# Side-chain changes in a minibinder against a Bacillales creatininase

A phenylalanine on a helix of the target, a creatininase from Bacillales, marks the site examined here, alongside loops rich in acidic residues. The binder is a 75-residue helical miniprotein that faces this site with its first and third helices. All structures, and all gains or losses in binding, are computed estimates rather than measurements.

Target sequence: MRVTYSIFEDTMSDMSWTEIQASIDKGAIVLLPSGVIEQQGPHIATGSDIYVSHLICRKIRNELRNNNRECLIAPPFYWGINHVTGGFPGSFTSRKETVIHVLFDIFASLKQWGVKQVFLVDIHGDSVNGEALYEAITAARTELGLDARSLISHWIAEDLGIDQENDNFLIFDVDLVLEDLYAPEYLDVHAGESCTAMMNKFFPELVNVELVRELESTNLSHEDFKKWLTGGEVAKSITPYGYFGAPADYGKVDLTEINFVDSFSKFASIRLMDYLK

Starting binder sequence: NEMLRAIARAIIRFNERSLASGKYSEEDREIMREMLAEAKAMLRDLESKHPTKTLLESIRAVSELLRRIRRRIIR

Here is the predicted structure of the unmutated complex.
Amino acid sequence: MRVTYSIFEDTMSDMSWTEIQASIDKGAIVLLPSGVIEQQGPHIATGSDIYVSHLICRKIRNELRNNNRECLIAPPFYWGINHVTGGFPGSFTSRKETVIHVLFDIFASLKQWGVKQVFLVDIHGDSVNGEALYEAITAARTELGLDARSLISHWIAEDLGIDQENDNFLIFDVDLVLEDLYAPEYLDVHAGESCTAMMNKFFPELVNVELVRELESTNLSHEDFKKWLTGGEVAKSITPYGYFGAPADYGKVDLTEINFVDSFSKFASIRLMDYLK
Amino acid sequence: NEMLRAIARAIIRFNERSLASGKYSEEDREIMREMLAEAKAMLRDLESKHPTKTLLESIRAVSELLRRIRRRIIR
């Protein structure tokens, strides 16, 4: 029987307006979980990105609470942009301007209620999505005067060409990418062994492990990855089952001591607490 | 912090497994031996009652070691 996971757990959605106001009056910062609904091969539920962003925000909030910082979590925004995987059912996407406007309206509401600081957590690796988030944060900072920033790792900042001094971001140094501590024979890009292992650890009811055992490795190269980033029909032709990697090898990924979720959460928390001093 | 110790141990395990494999060139294996020694020294400091590094210094050291692995060994 499937266990129901909730993206509203520990968020403002579980609070009355008076509880929210009381927290804001105490100077609460707000964490905004952000992400997408995106196909993750035949073996992982499409909500994985937002379930993970939400879990990260809950772990960050726990760290802040343990250090006497008032913190709210906004209801997640999960209607982000899927450029590469958009050719599959379950990969919802949105126009860039739609994402910018919705996020801006969320920021404007928070500002109106007296929130002064908002930190967005989005683990989705789509460059068009990243541009939309950047523009929304810029607008919140310049038009609303809200201290809005994205919490991102050093690796994401490098991939996006983001200057370490860019005010739209809080960049933390340590981000454990699972590939750093596991060196697969072939590329693990999307819904492969690392993603499958992570989702099986934290959301086991969302992973079909019987099916995973039957999935063959894609055995794709860096050249295939470059073509795959084109998206649409090209990406679909390269990865017709929706995964780029070796999901059946998820058992080879050792998450017993350290993993992406806990690493991101811990080091983002440290960076954030340093900022808030 | 326990997380930094866990990462240092994971780096040690990664380099030990990699050195035991036949997968890498001798140039890369020498780099792995250097990283392994550095990771072991870092773990000893993190486990010490009187660490030589602050928390922020330790975070930066761990980050640099992960960057070396990504830059040289995986990518």
């Amino acid at each position: 029987m499937r266990v129901t996971y909730s993206i509203f757990e520990d968020t403002m959605s579980d609070m009355s307006w008076t509880e929210i106001q009381a927290s804001i009056d105490k100077g609460a910062i707000v964490l905004l979980p952000s992400g997408v609904i995106e196909q993750q091969g035949p073996h992982i539920a499409t909500g994985s990105d937002i379930y993970v962003s939400h879990l990260i925000c809950r772990k960050i909030r726990n760290e802040l609470r343990n250090n006497n910082r008032e913190c709210l979590i906004a209801p997640p925004f999960y209607w982000g942009i899927n450029h590469v995987t958009g050719g599959f059912p379950g990969s919802f996407t949105s126009r860039k301007e739609t994402v910018i406007h919705v996020l801006f309206d969320i920021f404007a509401s928070l500002k109106q209620w007296g929130v002064k600081q908002v930190f967005l957590v989005d683990i989705h690796g789509d460059s068009v999505n990243g541009e939309a988030l950047y523009e929304a944060i810029t607008a919140a900072r310049t038009e609303l005067g809200l201290d809005a920033r994205s919490l991102i790792s050093h690796w994401i900042a490098e991939d996006l060409g983001i200057d370490q001094e860019n005010d739209n971001f809080l960049i933390f140094d340590v981000d454990l990418v699972l590939e750093d501590l596991y060196a697969p024979e072939y590329l693990d890009v999307h819904a492969g062994e690392s993603c499958t292992a992570m989702m099986n650890k934290f959301f086991p009811e969302l992973v079909n492990v019987e099916l995973v055992r039957e999935l063959e490795s894609t055995n794709l190269s860096h050249e295939d990855f470059k073509k795959w980033l084109t998206g649409g029909e090209v990406a679909k032709s390269i990865t017709p089952y929706g995964y780029f990697g070796a999901p059946a090898d998820y058992g080879k990924v050792d998450l017993t001591e350290i993993n992406f979720v806990d690493s991101f959460s811990k080091f983002a928390s440290i960076r954030l607490m340093d900022y808030l001093k | 912090n326990e997380m930094l110790r866990a990462i240092a141990r994971a780096i040690i395990r990664f380099n030990e497994r990699s050195l035991a494999s036949g997968k890498y060139s001798e140039e890369d294996r020498e780099i792995m031996r250097e990283m392994l020694a550095e990771a072991k020294a870092m773990l000893r400091d993190l486990e010490s009652k009187h660490p030589t590094k602050t928390l922020l210094e330790s975070i930066r050291a761990v980050s640099e070691l992960l960057r070396r692995i990504r830059r040289r060994i995986i990518r």

Each mutant is built from, and compared with, the working design: the best binder so far.

## Met3Ala and Ser63Lys

This pair of changes is predicted to weaken binding greatly. In the starting binder, Met3 lies against target Ile258, Asp262, Ser263, Lys266 and Phe267, while Ser63 hydrogen-bonds to the backbone of target Asp173. The mutant cannot be placed reliably on the target, and the two effects cannot be separated here. The starting design is retained.

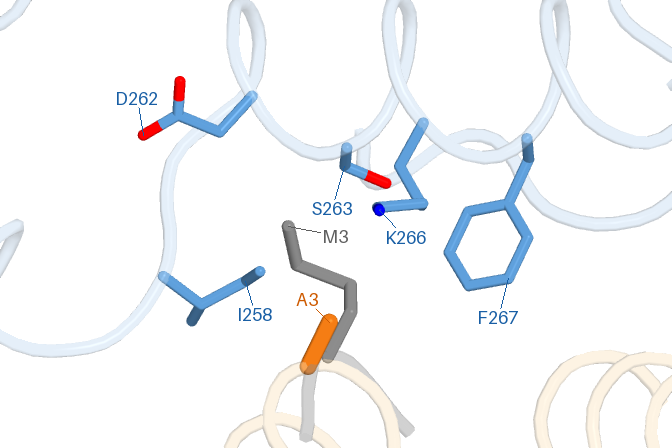
Met3Ala laid onto the earlier design's pose, with the old side chain gray, the new one orange, and target Ile258, Asp262, Ser263, Lys266 and Phe267 blue. The close-ups each come from a single predicted structure, whose polar contacts are dashed; only those that persist from model to model count as bonds in the text.

## Ser63Ile and Ile74Asp

Engineered into the working design, these helix 3 changes loosen predicted binding, and no dependable pose emerges. Isoleucine removes the binder hydroxyl that faces target Asp173. Aspartate puts a negative charge where binder Ile74 meets target Glu179 and Asp180, which could cause repulsion. Either may contribute, and neither is kept.

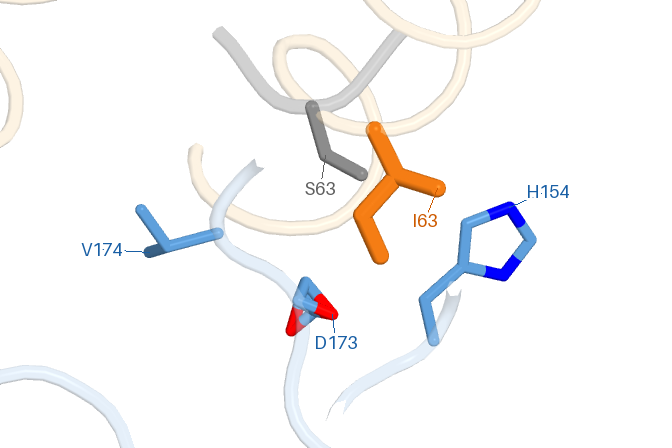
Ser63Ile beside target His154, Asp173 and Val174.

## Met3Ala

Once Met3Ala is introduced alone, the design is predicted to bind more tightly. Alanine touches only target Lys266 and Phe267, but further along helix 1, binder Ala6, Ala10 and Arg13 gain contact with target Ile258, Glu257 and Thr256, respectively. Arg13 loses its salt bridge to Glu257. The smaller residue may let the helix settle against the target, and its benefit implicates Ser63Lys in the first mutant's loss. Met3Ala is carried forward.

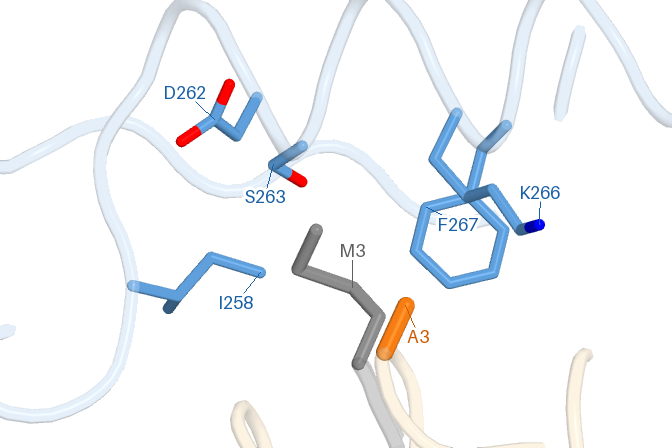
Met3Ala with target Ile258, Lys266 and Phe267.

## Ala3Met and Lys49Pro

These changes are expected to make the binder less potent. Methionine recovers its broad contacts, while binder Ala6 and Ala10 lose theirs with target Ile258 and Glu257. This fits the idea that bulk at position 3 holds the helix away. Binder loop position 49 has no lasting target contact as either residue, although proline could affect the fold. Both changes are dropped.

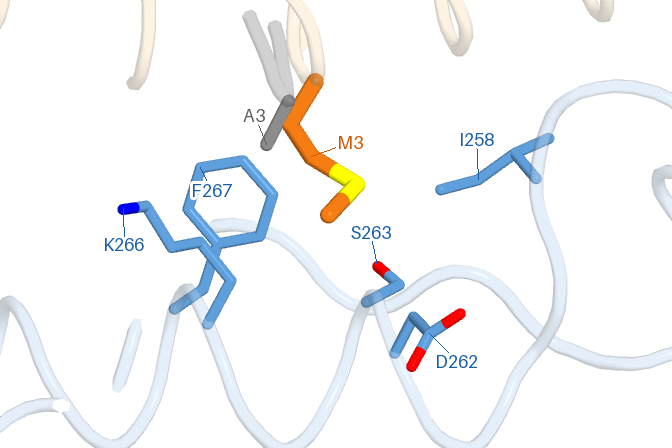
Ala3Met with target Ile258, Asp262, Ser263, Lys266 and Phe267.

## Asn15Leu and Arg67Met

According to the model, this pair likely enhances binding. Binder Arg67 hydrogen-bonds to target His154; methionine gives up that bond and rests against both His154 and Trp155, whose aromatic rings suit a flexible, nonpolar side chain. Binder Arg71 gains a salt bridge to target Glu158, while binder Arg17 loses contact with target Asp254. Position 15 has no persistent target contact, though leucine may stabilize helix 1. The credit cannot be divided, and both changes are kept.

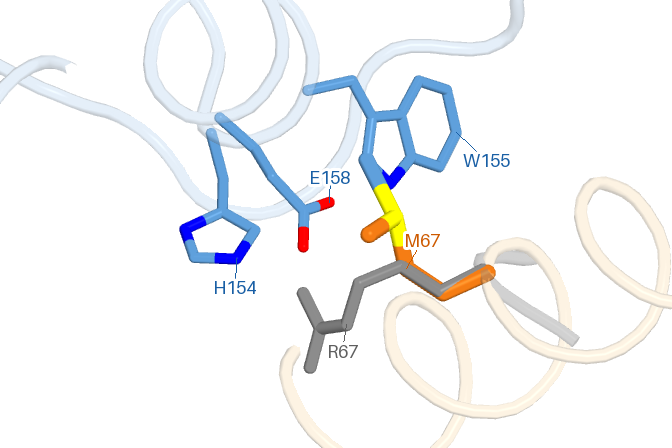
Arg67Met beside target His154, Trp155 and Glu158.

## Leu66Ile

Leu66Ile counts as a predicted loss for binding. On helix 3, binder Leu66 rests against target Asp180, whereas isoleucine only grazes target Val174 and Asp175. The two side chains are the same size, so shape probably matters: isoleucine branches nearer the backbone and may fill the space less well. A new contact between binder Met67 and target Glu158 does not compensate, and leucine stays.

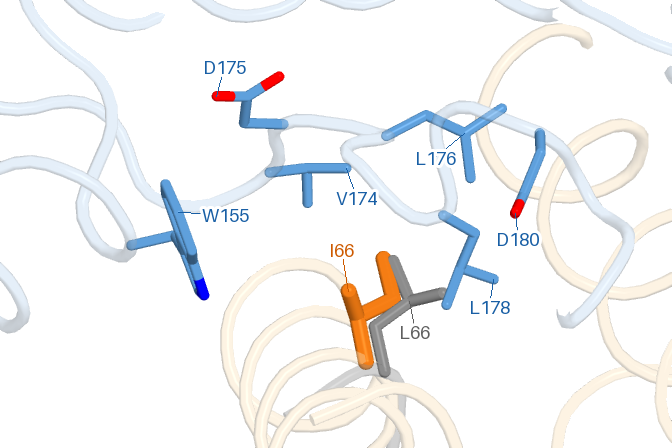
Leu66Ile near target Val174, Asp175, Leu178 and Asp180.

## Ile7Val and Arg13Lys

Built into the working design, these helix 1 changes tighten modelled binding. Binder Val7 keeps the contacts with target Ile258 and Phe267 and adds Val174, a nonpolar setting suited to valine. Binder Lys13 preserves arginine's salt bridge to target Asp254 and its contact with Glu257, and hydrogen-bonds to Thr256. Slightly smaller side chains may fit more closely here, although neither change is tested alone. Both are carried forward.

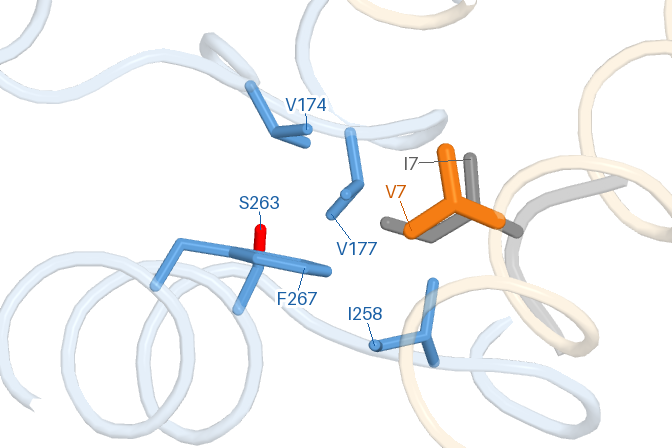
Ile7Val among target Val174, Ile258 and Phe267.

## Phe14Met, Leu66Val and Arg70Met

With these changes in place, the design becomes a weaker binder in the prediction. Binder Phe14 and Leu66 both lean on target Leu181. In the mutant, Met14 meets target Asp180 instead, and Val66 only brushes target Asp175 and Asp180. Binder position 70 contacts target Trp155 as either residue. Lost hydrophobic contact with Leu181 is a plausible cause, and the set is discarded.

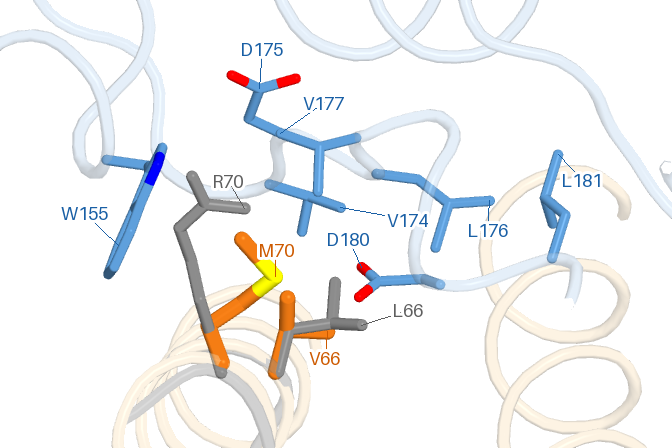
Arg70Met and Leu66Val with target Trp155, Asp175, Asp180 and Leu181.

## Lys13Leu and Ile59Arg

This pair is expected to leave the binder far less potent, and its position on the target is uncertain. Leucine cannot reproduce the polar bonds from binder Lys13 to target Asp254 and Thr256. Arginine brings a long, charged side chain to where binder Ile59 meets target Asp173 and the nonpolar Phe267 and Ile270. Either change could be costly, and the working design stands.

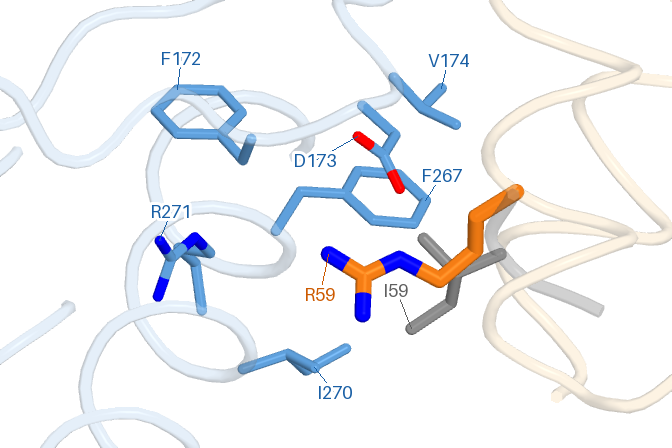
Ile59Arg near target Asp173, Phe267 and Ile270.

## Ser63Ile

The model indicates that Ser63Ile alone likely diminishes binding sharply. Binder Ser63 sits against target Asp173 and Val174, hydrogen-bonding to the Val174 backbone. Isoleucine cannot make that bond and may crowd the loop, although the mutant gives no trustworthy pose to confirm this. Serine is retained.

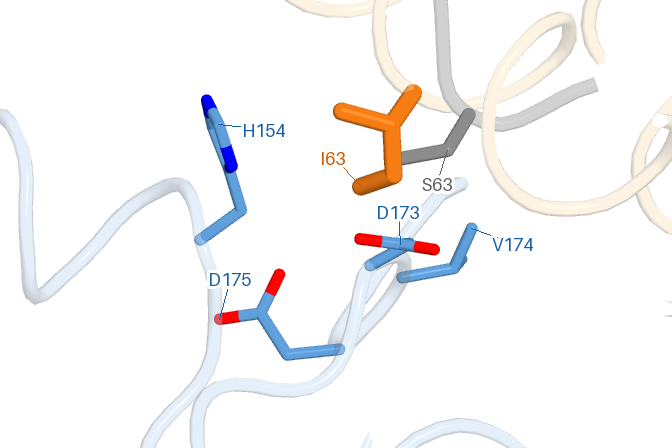
Ser63Ile with target His154, Asp173, Val174 and Asp175.

## Ser63His and Leu66Arg

Together these changes amount to a large predicted loss. Binder His63 keeps the backbone bond to target Val174 and adds a hydrogen bond to target His154. Binder Arg66 trades contact with target Leu181 for a salt bridge to Asp180 and a bond to the Asp175 backbone. These added bonds do not explain the result; crowding or the cost of burying polar groups may outweigh them. Neither change is kept.

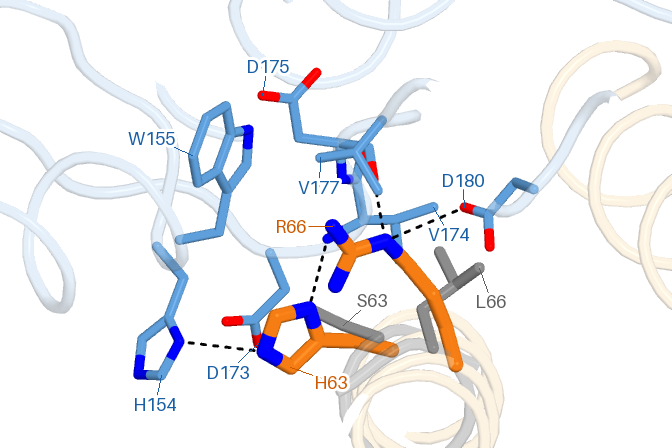
Leu66Arg and Ser63His with target His154, Val174, Asp175 and Asp180.

## Leu4Tyr, Phe14Leu and Ile74Leu

Added to the working design, this set greatly loosens computed binding. Beforehand, binder Leu4 contacts target Phe267, Phe14 contacts target Leu181, and Ile74 skims target Asp180 and Leu181. Tyrosine may be too bulky at position 4, or leucine too short at position 14, but without a reliable pose the cause remains open. The set is dropped.

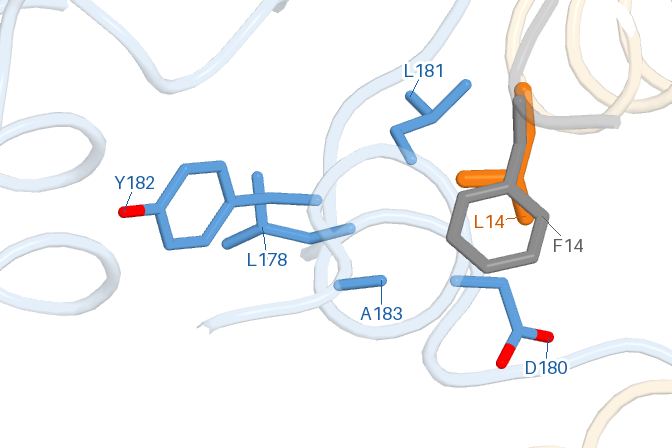
Phe14Leu beside target Leu178, Leu181 and Ala183.

## Tyr24Phe, Arg44Ala and Ile74Leu

Once these changes are made, the design is predicted to bind more tightly. In the binder loop, Tyr24 only grazes target Ala183, whereas Phe24 rests on target Pro184, a favorable pairing of aromatic and proline rings. Binder position 44, on helix 2, makes no sustained target contact, and Leu74 lightly touches target Leu178 and Asp180. The proline contact is the most visible difference, but its effect is not isolated. All three changes enter the working design.

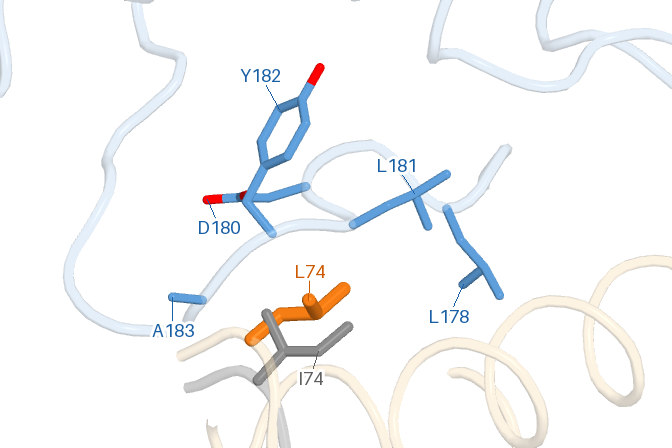
Ile74Leu near target Leu178, Asp180 and Leu181.

## Glu64Ala and Leu66Thr

These helix 3 changes are expected to render the binder less potent. Binder Leu66 now lies against target Val174 and Leu178, while the smaller, more polar threonine meets Val177 instead. Binder Arg60 loses its salt bridge to target Asp173, although Arg70 gains one to target Asp180. Position 64 has no stable target contact before or after. The loss fits the other replacements of Leu66, but Glu64Ala may contribute. Neither is kept.

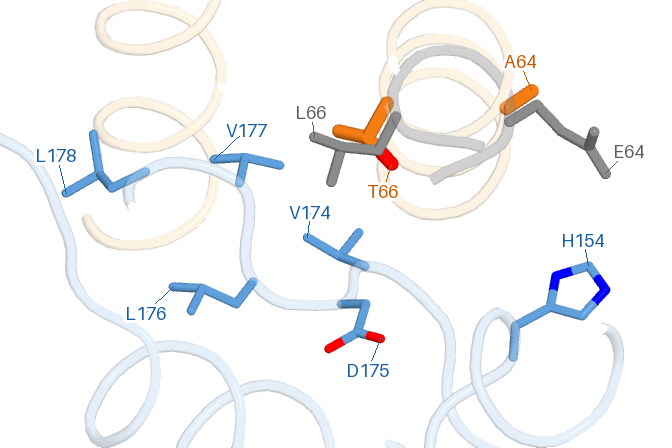
Leu66Thr and Glu64Ala with target Val174, Val177 and Leu178.

## The final design and what the target favors

The best design carries Met3Ala, Ile7Val, Arg13Lys, Asn15Leu, Tyr24Phe, Arg44Ala, Arg67Met and Ile74Leu. It is predicted to bind far better than the starting binder, with a confidently modelled interface.

Final binder sequence: NEALRAVARAIIKFLERSLASGKFSEEDREIMREMLAEAKAMLADLESKHPTKTLLESIRAVSELLMRIRRRILR

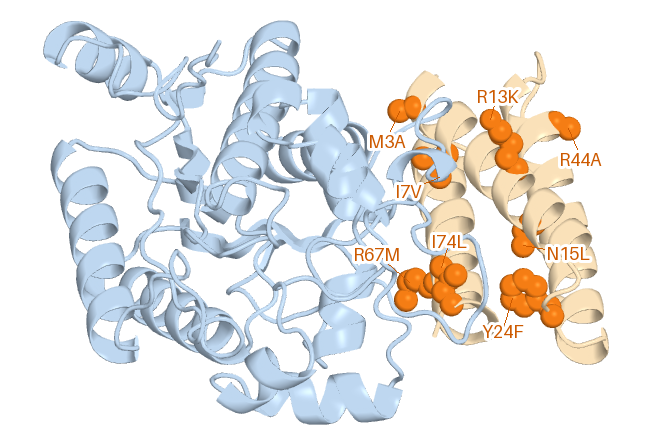
The final complex, with the target pale blue, the binder pale orange, and side chains that differ from the start as orange spheres.

The predictions favor compact nonpolar side chains around target Phe267, supplied by binder Ala3, Leu4, Val7 and Ile59, with alanine preferred to methionine at position 3. Further hydrophobic contacts join binder Phe14 and Leu66 to the target loop around Leu178, Phe24 to target Pro184, and Met67 to target His154 and Trp155. Basic residues complement the acidic surroundings: binder Arg9, Lys13 and Arg17 face the target patch of Asp254 and Glu257, while Arg60 and Arg71 pair with target Asp173 and Glu158, respectively.

On helix 3, the predictions favor a small hydrogen-bonding serine at position 63 and leucine at position 66. Every mutant replacing either fares worse, and isoleucine alone is enough to do so at each. Combined changes suggest, less firmly, avoiding a charge at position 59, a nonpolar residue at position 13, and loss of the aromatic ring at position 14. Extra polar bonds do not guarantee better predicted binding when they replace a close nonpolar fit.